Side-chain requirements of a nanobody directed at a fungal glutathione peroxidase

A proline at the start of a helix, set within a Cys-Pro-Tyr-Cys motif, was the most distinctive residue of the site examined on the target, a fungal glutathione peroxidase. A tyrosine flanked it on either side, and lysine and arginine side chains lay nearby.

The target sequence was: MAAKQAAEKFISEHAIAIFSKSYCPYCARAKGVISSLKIDQSKVGVLELDENQDGSSIQGYLGEKTGQRTVPNIFISGKHLGGCDDLLKAQSSGELEKLVASL

The starting nanobody sequence was: DVQLVESGGGLVQPGGSLRLSCAASGRTFSIFAMGWFRQAPGKEREFIGAIIWSDGRTYYALSEKGRFTISRDNSKNTLYLQMNSLRPEDTAVYYCAAVDENGPYGEEFDYWGQGTLVTVSS

All structures and outcomes described here were predicted computationally, and none was verified by experiment. Residues were numbered sequentially along each chain, not by an antibody scheme. Each variant was made from, and compared with, the best design up to that point, termed the reference. The first reference was the starting nanobody, which could not be placed reliably on the target.

(1) The substitution p.Tyr59Met, in the binder's CDR2, had a negative predicted effect. It exchanged an aromatic ring and its hydroxyl for a flexible thioether. Neither design adopted a trustworthy binding orientation, so the comparison was uncertain and could not be traced to contacts. The starting design remained the reference.

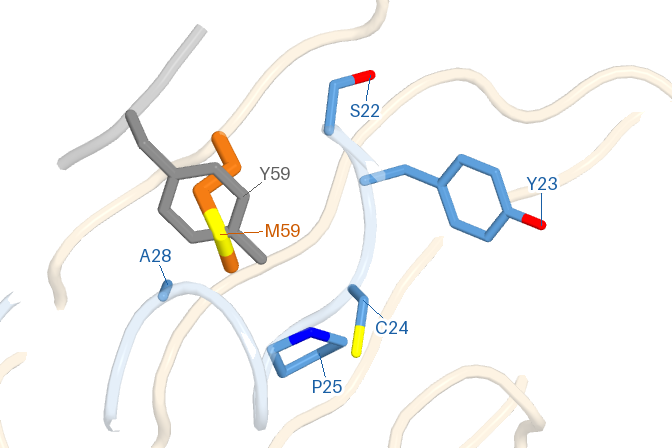
The p.Tyr59Met substitution with target residues Ser22 to Pro25 and Ala28, showing the old side chain in gray, the new one in orange and the target's residues in blue. Each close-up shows one of several predicted models, with close polar atoms joined by dashes; the text counts only contacts that most of the models share.

(2) With p.Arg57Phe, also in CDR2, predicted affinity rose sharply. The complex now took on a well-defined arrangement, although Phe57 itself only grazed target Ala28. So light a contact seemed insufficient to explain the gain, and removing a positive charge from the neighbourhood of target Arg29 may have mattered more. This variant became the reference.

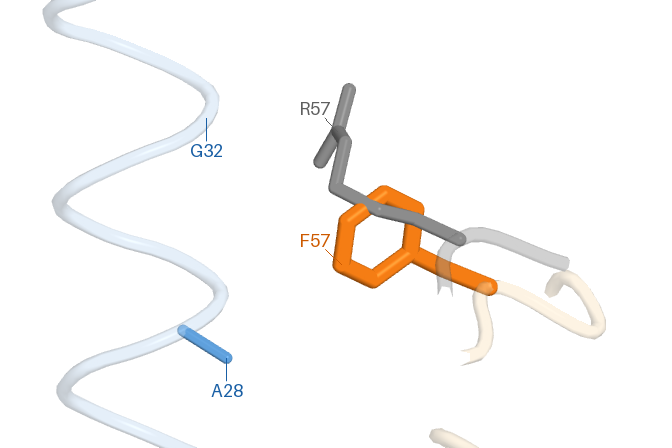
The p.Arg57Phe substitution beside target Ala28 and Gly32.

(3) The pair p.Phe32Trp/p.Glu101Lys, in CDR1 and CDR3, was predicted to weaken binding. Trp32 lay against target Pro25 and Tyr26 as the phenylalanine had, while Lys101 gave up the glutamate's marginal contact with Tyr26. Elsewhere, binder Phe57 settled onto target Ala28 and binder Glu108 formed a salt bridge with target Lys21, but binder Glu107 lost its packing on Lys21 and its hydrogen bond to target Gln59. Those losses may have outweighed the gains, though neither substitution could be blamed individually.

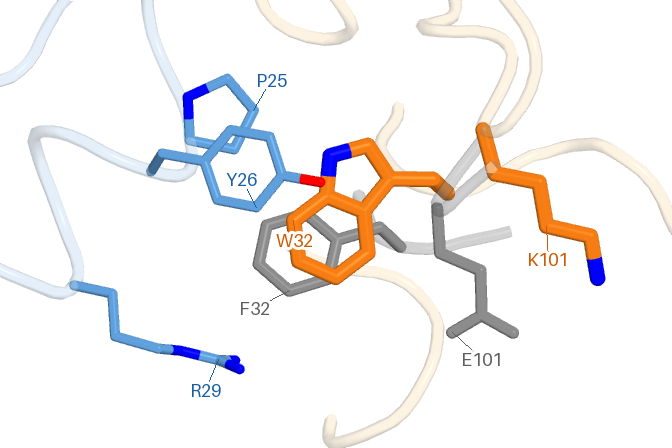
The p.Phe32Trp/p.Glu101Lys substitutions with target Pro25, Tyr26 and Arg29.

(4) Predicted affinity fell with p.Phe57Trp/p.Gly106Leu. Trp57 reached target Gly32 as well as Ala28, but met both only lightly. In CDR3, Gly106 had skimmed target Cys24, Pro25 and Tyr26, whereas Leu106 pressed on Tyr26 alone. The contacts offered no clear cause; the bulk of the indole or the loss of glycine's backbone freedom could have contributed.

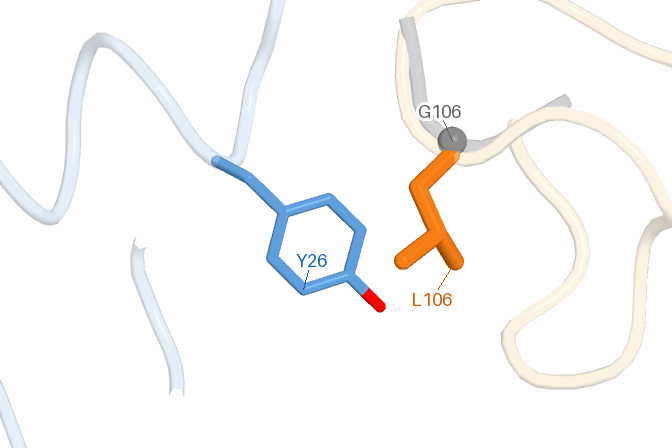
The p.Gly106Leu substitution next to target Tyr26.

(5) The variant p.Ile52Leu/p.Phe109Met was predicted to bind more weakly than the reference. In CDR2, Leu52 retained the isoleucine's contact with target Arg29 and added one with Pro25. In CDR3, however, Phe109 had rested on target Tyr23 and Pro25, and methionine kept only a faint contact with Tyr23. Loss of the aromatic surface was a plausible cause, but the two changes were not separated.

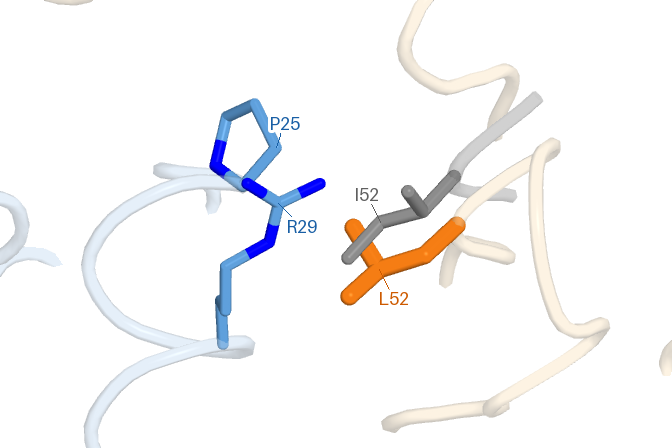
The p.Ile52Leu substitution with target Pro25 and Arg29.

(6) For p.Phe32Tyr/p.Tyr59Met, the predicted effect was negative. Met59 covered target Tyr23, Pro25 and Ala28 as the tyrosine had, and also reached Cys24, but it did not replace the hydrogen bond to the Tyr23 backbone. Binder residue 32 stayed on target Tyr26 while leaving Pro25, and framework Phe47 parted from target Ser22. A new salt bridge between binder Glu108 and target Lys21 apparently did not compensate. The missing hydrogen bond was one possible cause among these losses.

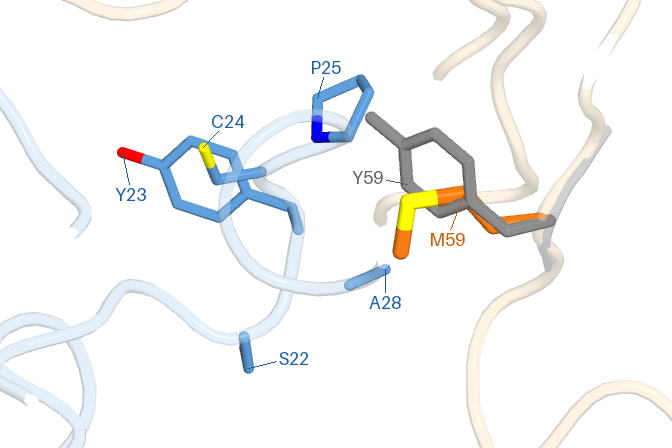
The p.Tyr59Met substitution with target Ser22 to Pro25 and Ala28, the old binder superimposed on the new pose.

(7) Shortening an acidic CDR3 side chain through p.Glu107Asp left predicted affinity essentially unchanged. Aspartate preserved the salt bridge with target Lys21 and the packing against Lys21 and Val71, but lacked the hydrogen bonds to target Gln59 and the Val71 backbone. This suggested that the interaction with Lys21 counted for more than those bonds. The reference kept Glu107.

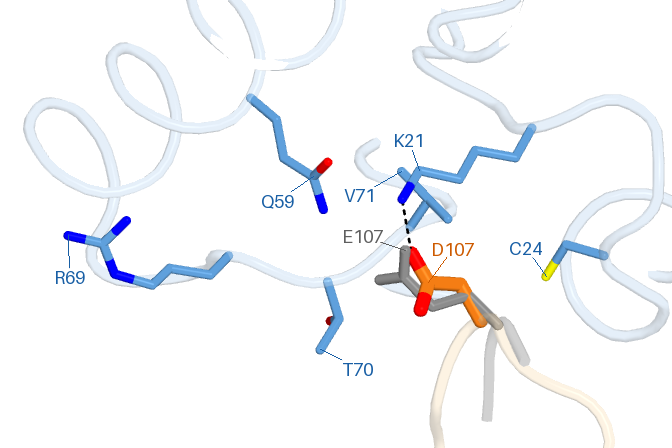
The p.Glu107Asp substitution among target residues including Lys21, Gln59 and Val71.

(8) The substitution p.Phe109Tyr was predicted to weaken binding. The ring still lay on target Tyr23 and Pro25, and the residue gained a hydrogen bond to the Tyr23 backbone. At the same time, binder Tyr59 lost its packing against Tyr23. The two binder tyrosines may have competed for the same part of the target in this setting, and the change was not retained.

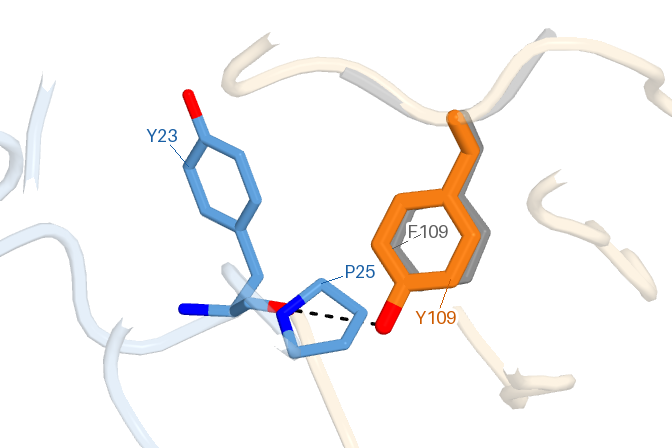
The p.Phe109Tyr substitution with target Tyr23 and Pro25.

(9) The variant p.Phe32Tyr/p.Pro104Ala was predicted to bind more tightly. Tyr32 covered target Pro25 and Tyr26 just as phenylalanine had, and neither proline nor alanine at CDR3 position 104 made a persistent contact. The one visible gain was firmer seating of binder Phe57 on target Ala28. A small adjustment of the loops could have arisen from either substitution, and both were carried forward in the new reference.

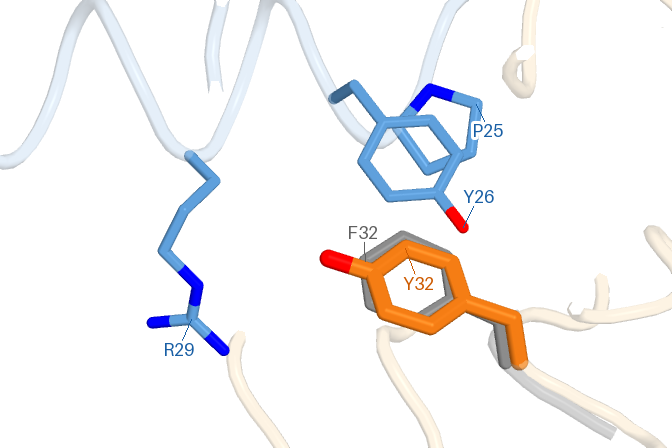
The p.Phe32Tyr substitution beside target Pro25, Tyr26 and Arg29.

(10) With p.Asp55Gln in CDR2, predicted affinity fell. Asp55 had formed a salt bridge with target Arg29, whereas the neutral glutamine merely rested against that residue. Binder Phe57 also lost its hold on target Ala28. A polar amide thus appeared to be a poor replacement for a negative charge opposite the guanidinium group.

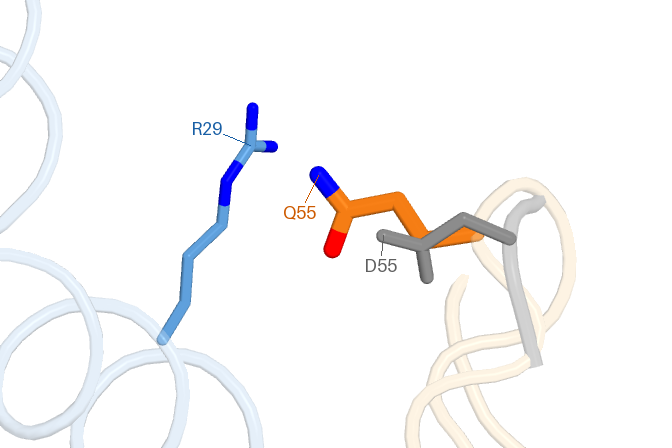
The p.Asp55Gln substitution with target Arg29.

(11) The reversion p.Phe57Arg had a strongly negative predicted effect. In place of a hydrophobic ring on target Ala28, it put a positive charge close to target Arg29, and the salt bridge from binder Asp55 to Arg29 disappeared. Electrostatic repulsion was the likely explanation, consistent with the large gain from the opposite exchange in variant 2.

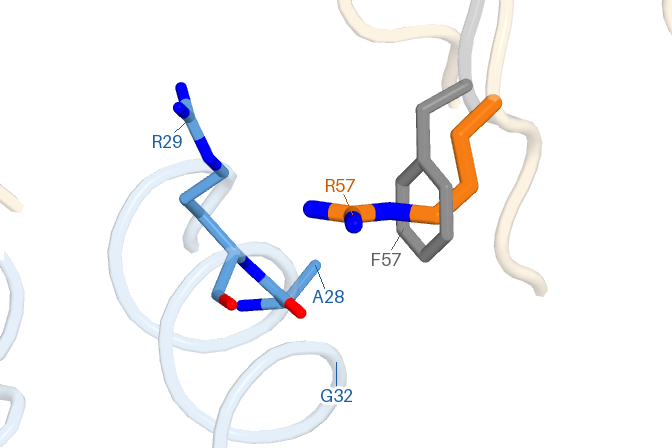
The p.Phe57Arg substitution with target Ala28, Arg29 and Gly32.

(12) The reversion p.Tyr32Phe was predicted to weaken binding greatly. Phe32 maintained contact with target Pro25 and Tyr26 and additionally leaned on Arg29, while binder Leu62 reached target Glu51. CDR2, however, lost the contact of Ile52 with target Arg29, the salt bridge of Asp55 with the same arginine, and the packing of Phe57 on target Ala28. Because Ala104 stayed in place, this variant isolated the value of the Tyr32 hydroxyl in that background. No hydrogen bond to the target was seen for it, so it may have acted indirectly, by keeping Arg29 available to CDR2.

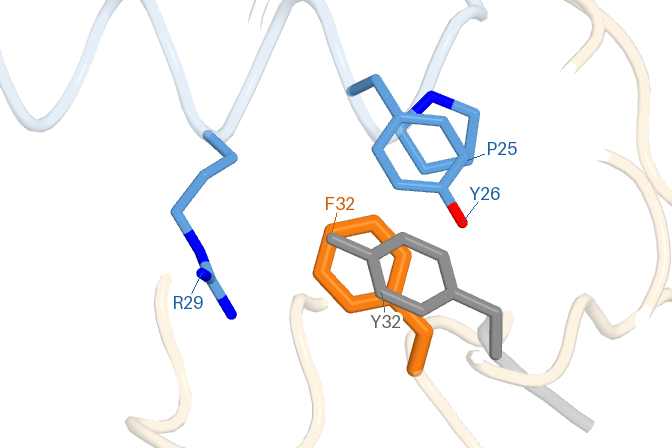
The p.Tyr32Phe substitution with target Pro25, Tyr26 and Arg29.

(13) The predicted effect of p.Tyr105Thr, in CDR3, was neutral. Tyr105 had only brushed target Tyr26, Thr70 and Val71, and the smaller threonine made no lasting contact at all. The ring therefore seemed peripheral to the interface despite its size. The reference was left as it was.

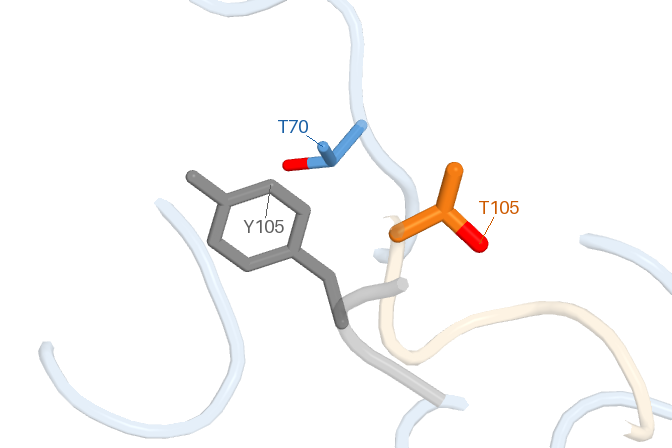
The p.Tyr105Thr substitution near target Thr70.

(14) Predicted affinity fell when p.Val99Ala was introduced into CDR3. Valine had fitted against target Pro25, which alanine scarcely reached. Binder Ile52 also lost contact with the proline, although binder Phe109 gained it. The two methyl groups of valine probably helped to complete a hydrophobic enclosure around the proline ring.

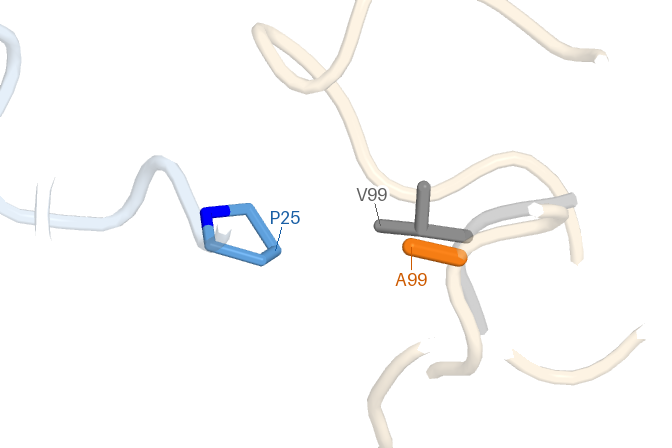
The p.Val99Ala substitution beside target Pro25.

(15) The substitution p.Phe109Tyr, now made alongside Tyr32 and Ala104, was predicted to strengthen binding. In this reference Phe109 lay only against target Tyr23, and tyrosine added both packing on Pro25 and a hydrogen bond to the Tyr23 backbone. In variant 8, by contrast, the proline contact had already existed, and the hydrogen bond had come with a loss of packing by binder Tyr59. No such loss occurred here, which may explain the opposite outcomes of one substitution. This variant became the reference.

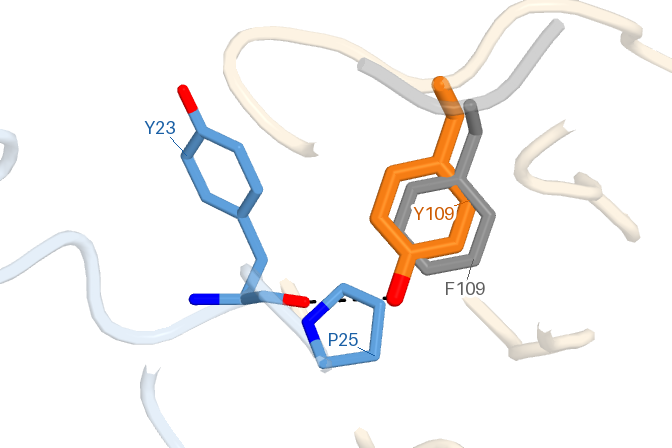
The p.Phe109Tyr substitution beside target Tyr23 and Pro25.

(16) With p.Ala33Gly in CDR1, predicted affinity held about steady. Alanine had sat against target Pro25, and glycine made no stable contact with the target. This part of the proline's surroundings appeared more dispensable than that supplied by binder Val99. As nothing was gained, Ala33 was kept.

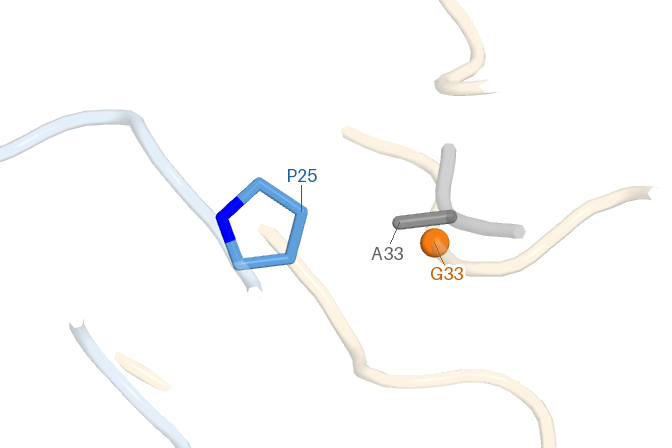
The p.Ala33Gly substitution with target Pro25.

(17) The variant p.Ile52Trp was predicted to bind far more weakly. Isoleucine had spanned target Pro25 and Arg29, whereas tryptophan engaged Arg29 alone. Binder Tyr32 also left Pro25, and binder Glu107 lost its backbone hydrogen bond to target Tyr23. New packing of binder Phe57 on target Arg29 and of Glu107 on target Val71 did not offset this. The indole was probably too large for the space and displaced its neighbours from the proline.

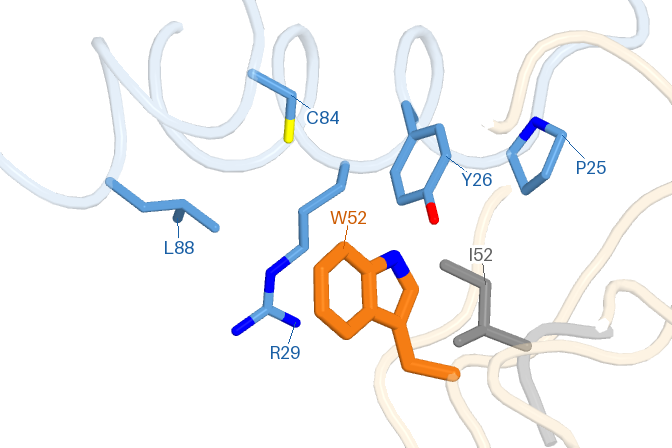
The p.Ile52Trp substitution with target Pro25, Tyr26, Arg29, Cys84 and Leu88.

The best design overall was variant 15, which carried p.Phe32Tyr/p.Arg57Phe/p.Pro104Ala/p.Phe109Tyr. It was predicted to bind far more tightly than the starting nanobody, and its interface was modelled with confidence.

Its sequence was: DVQLVESGGGLVQPGGSLRLSCAASGRTFSIYAMGWFRQAPGKEREFIGAIIWSDGFTYYALSEKGRFTISRDNSKNTLYLQMNSLRPEDTAVYYCAAVDENGAYGEEYDYWGQGTLVTVSS

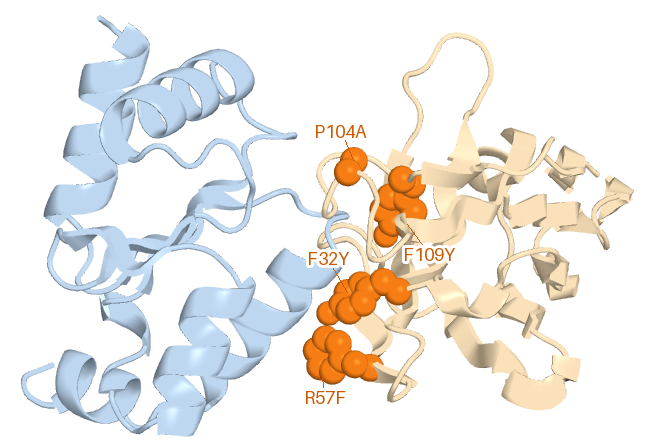
The whole final complex, with the target in pale blue, the binder in pale orange and the side chains that differ from the start as orange spheres.

Taken together, the predictions favored a binder that enclosed target Pro25 in closely fitting aliphatic and aromatic side chains. Ile52 and Val99 supplied branched surfaces of moderate size, while Tyr32 covered both the proline and target Tyr26. Binder Tyr59 and Tyr109 each combined ring packing with a hydrogen bond to the backbone of target Tyr23, whose surroundings also included framework Phe37 and Phe47. Tyrosine at position 109 was preferred only once Tyr32 and Ala104 were present. Around this core, the predictions favored acidic residues facing the target's basic ones, namely Asp55 opposite Arg29 and either glutamate or aspartate at position 107 opposite Lys21, together with an uncharged phenylalanine at position 57 over target Ala28.

Binder positions 33 and 105 tolerated smaller residues. The changes most strongly disfavored were a positive charge at position 57, a bulky indole at position 52 and removal of the Tyr32 hydroxyl in the Ala104 background. Neutralizing Asp55 or trimming Val99 carried a smaller but still clear predicted cost.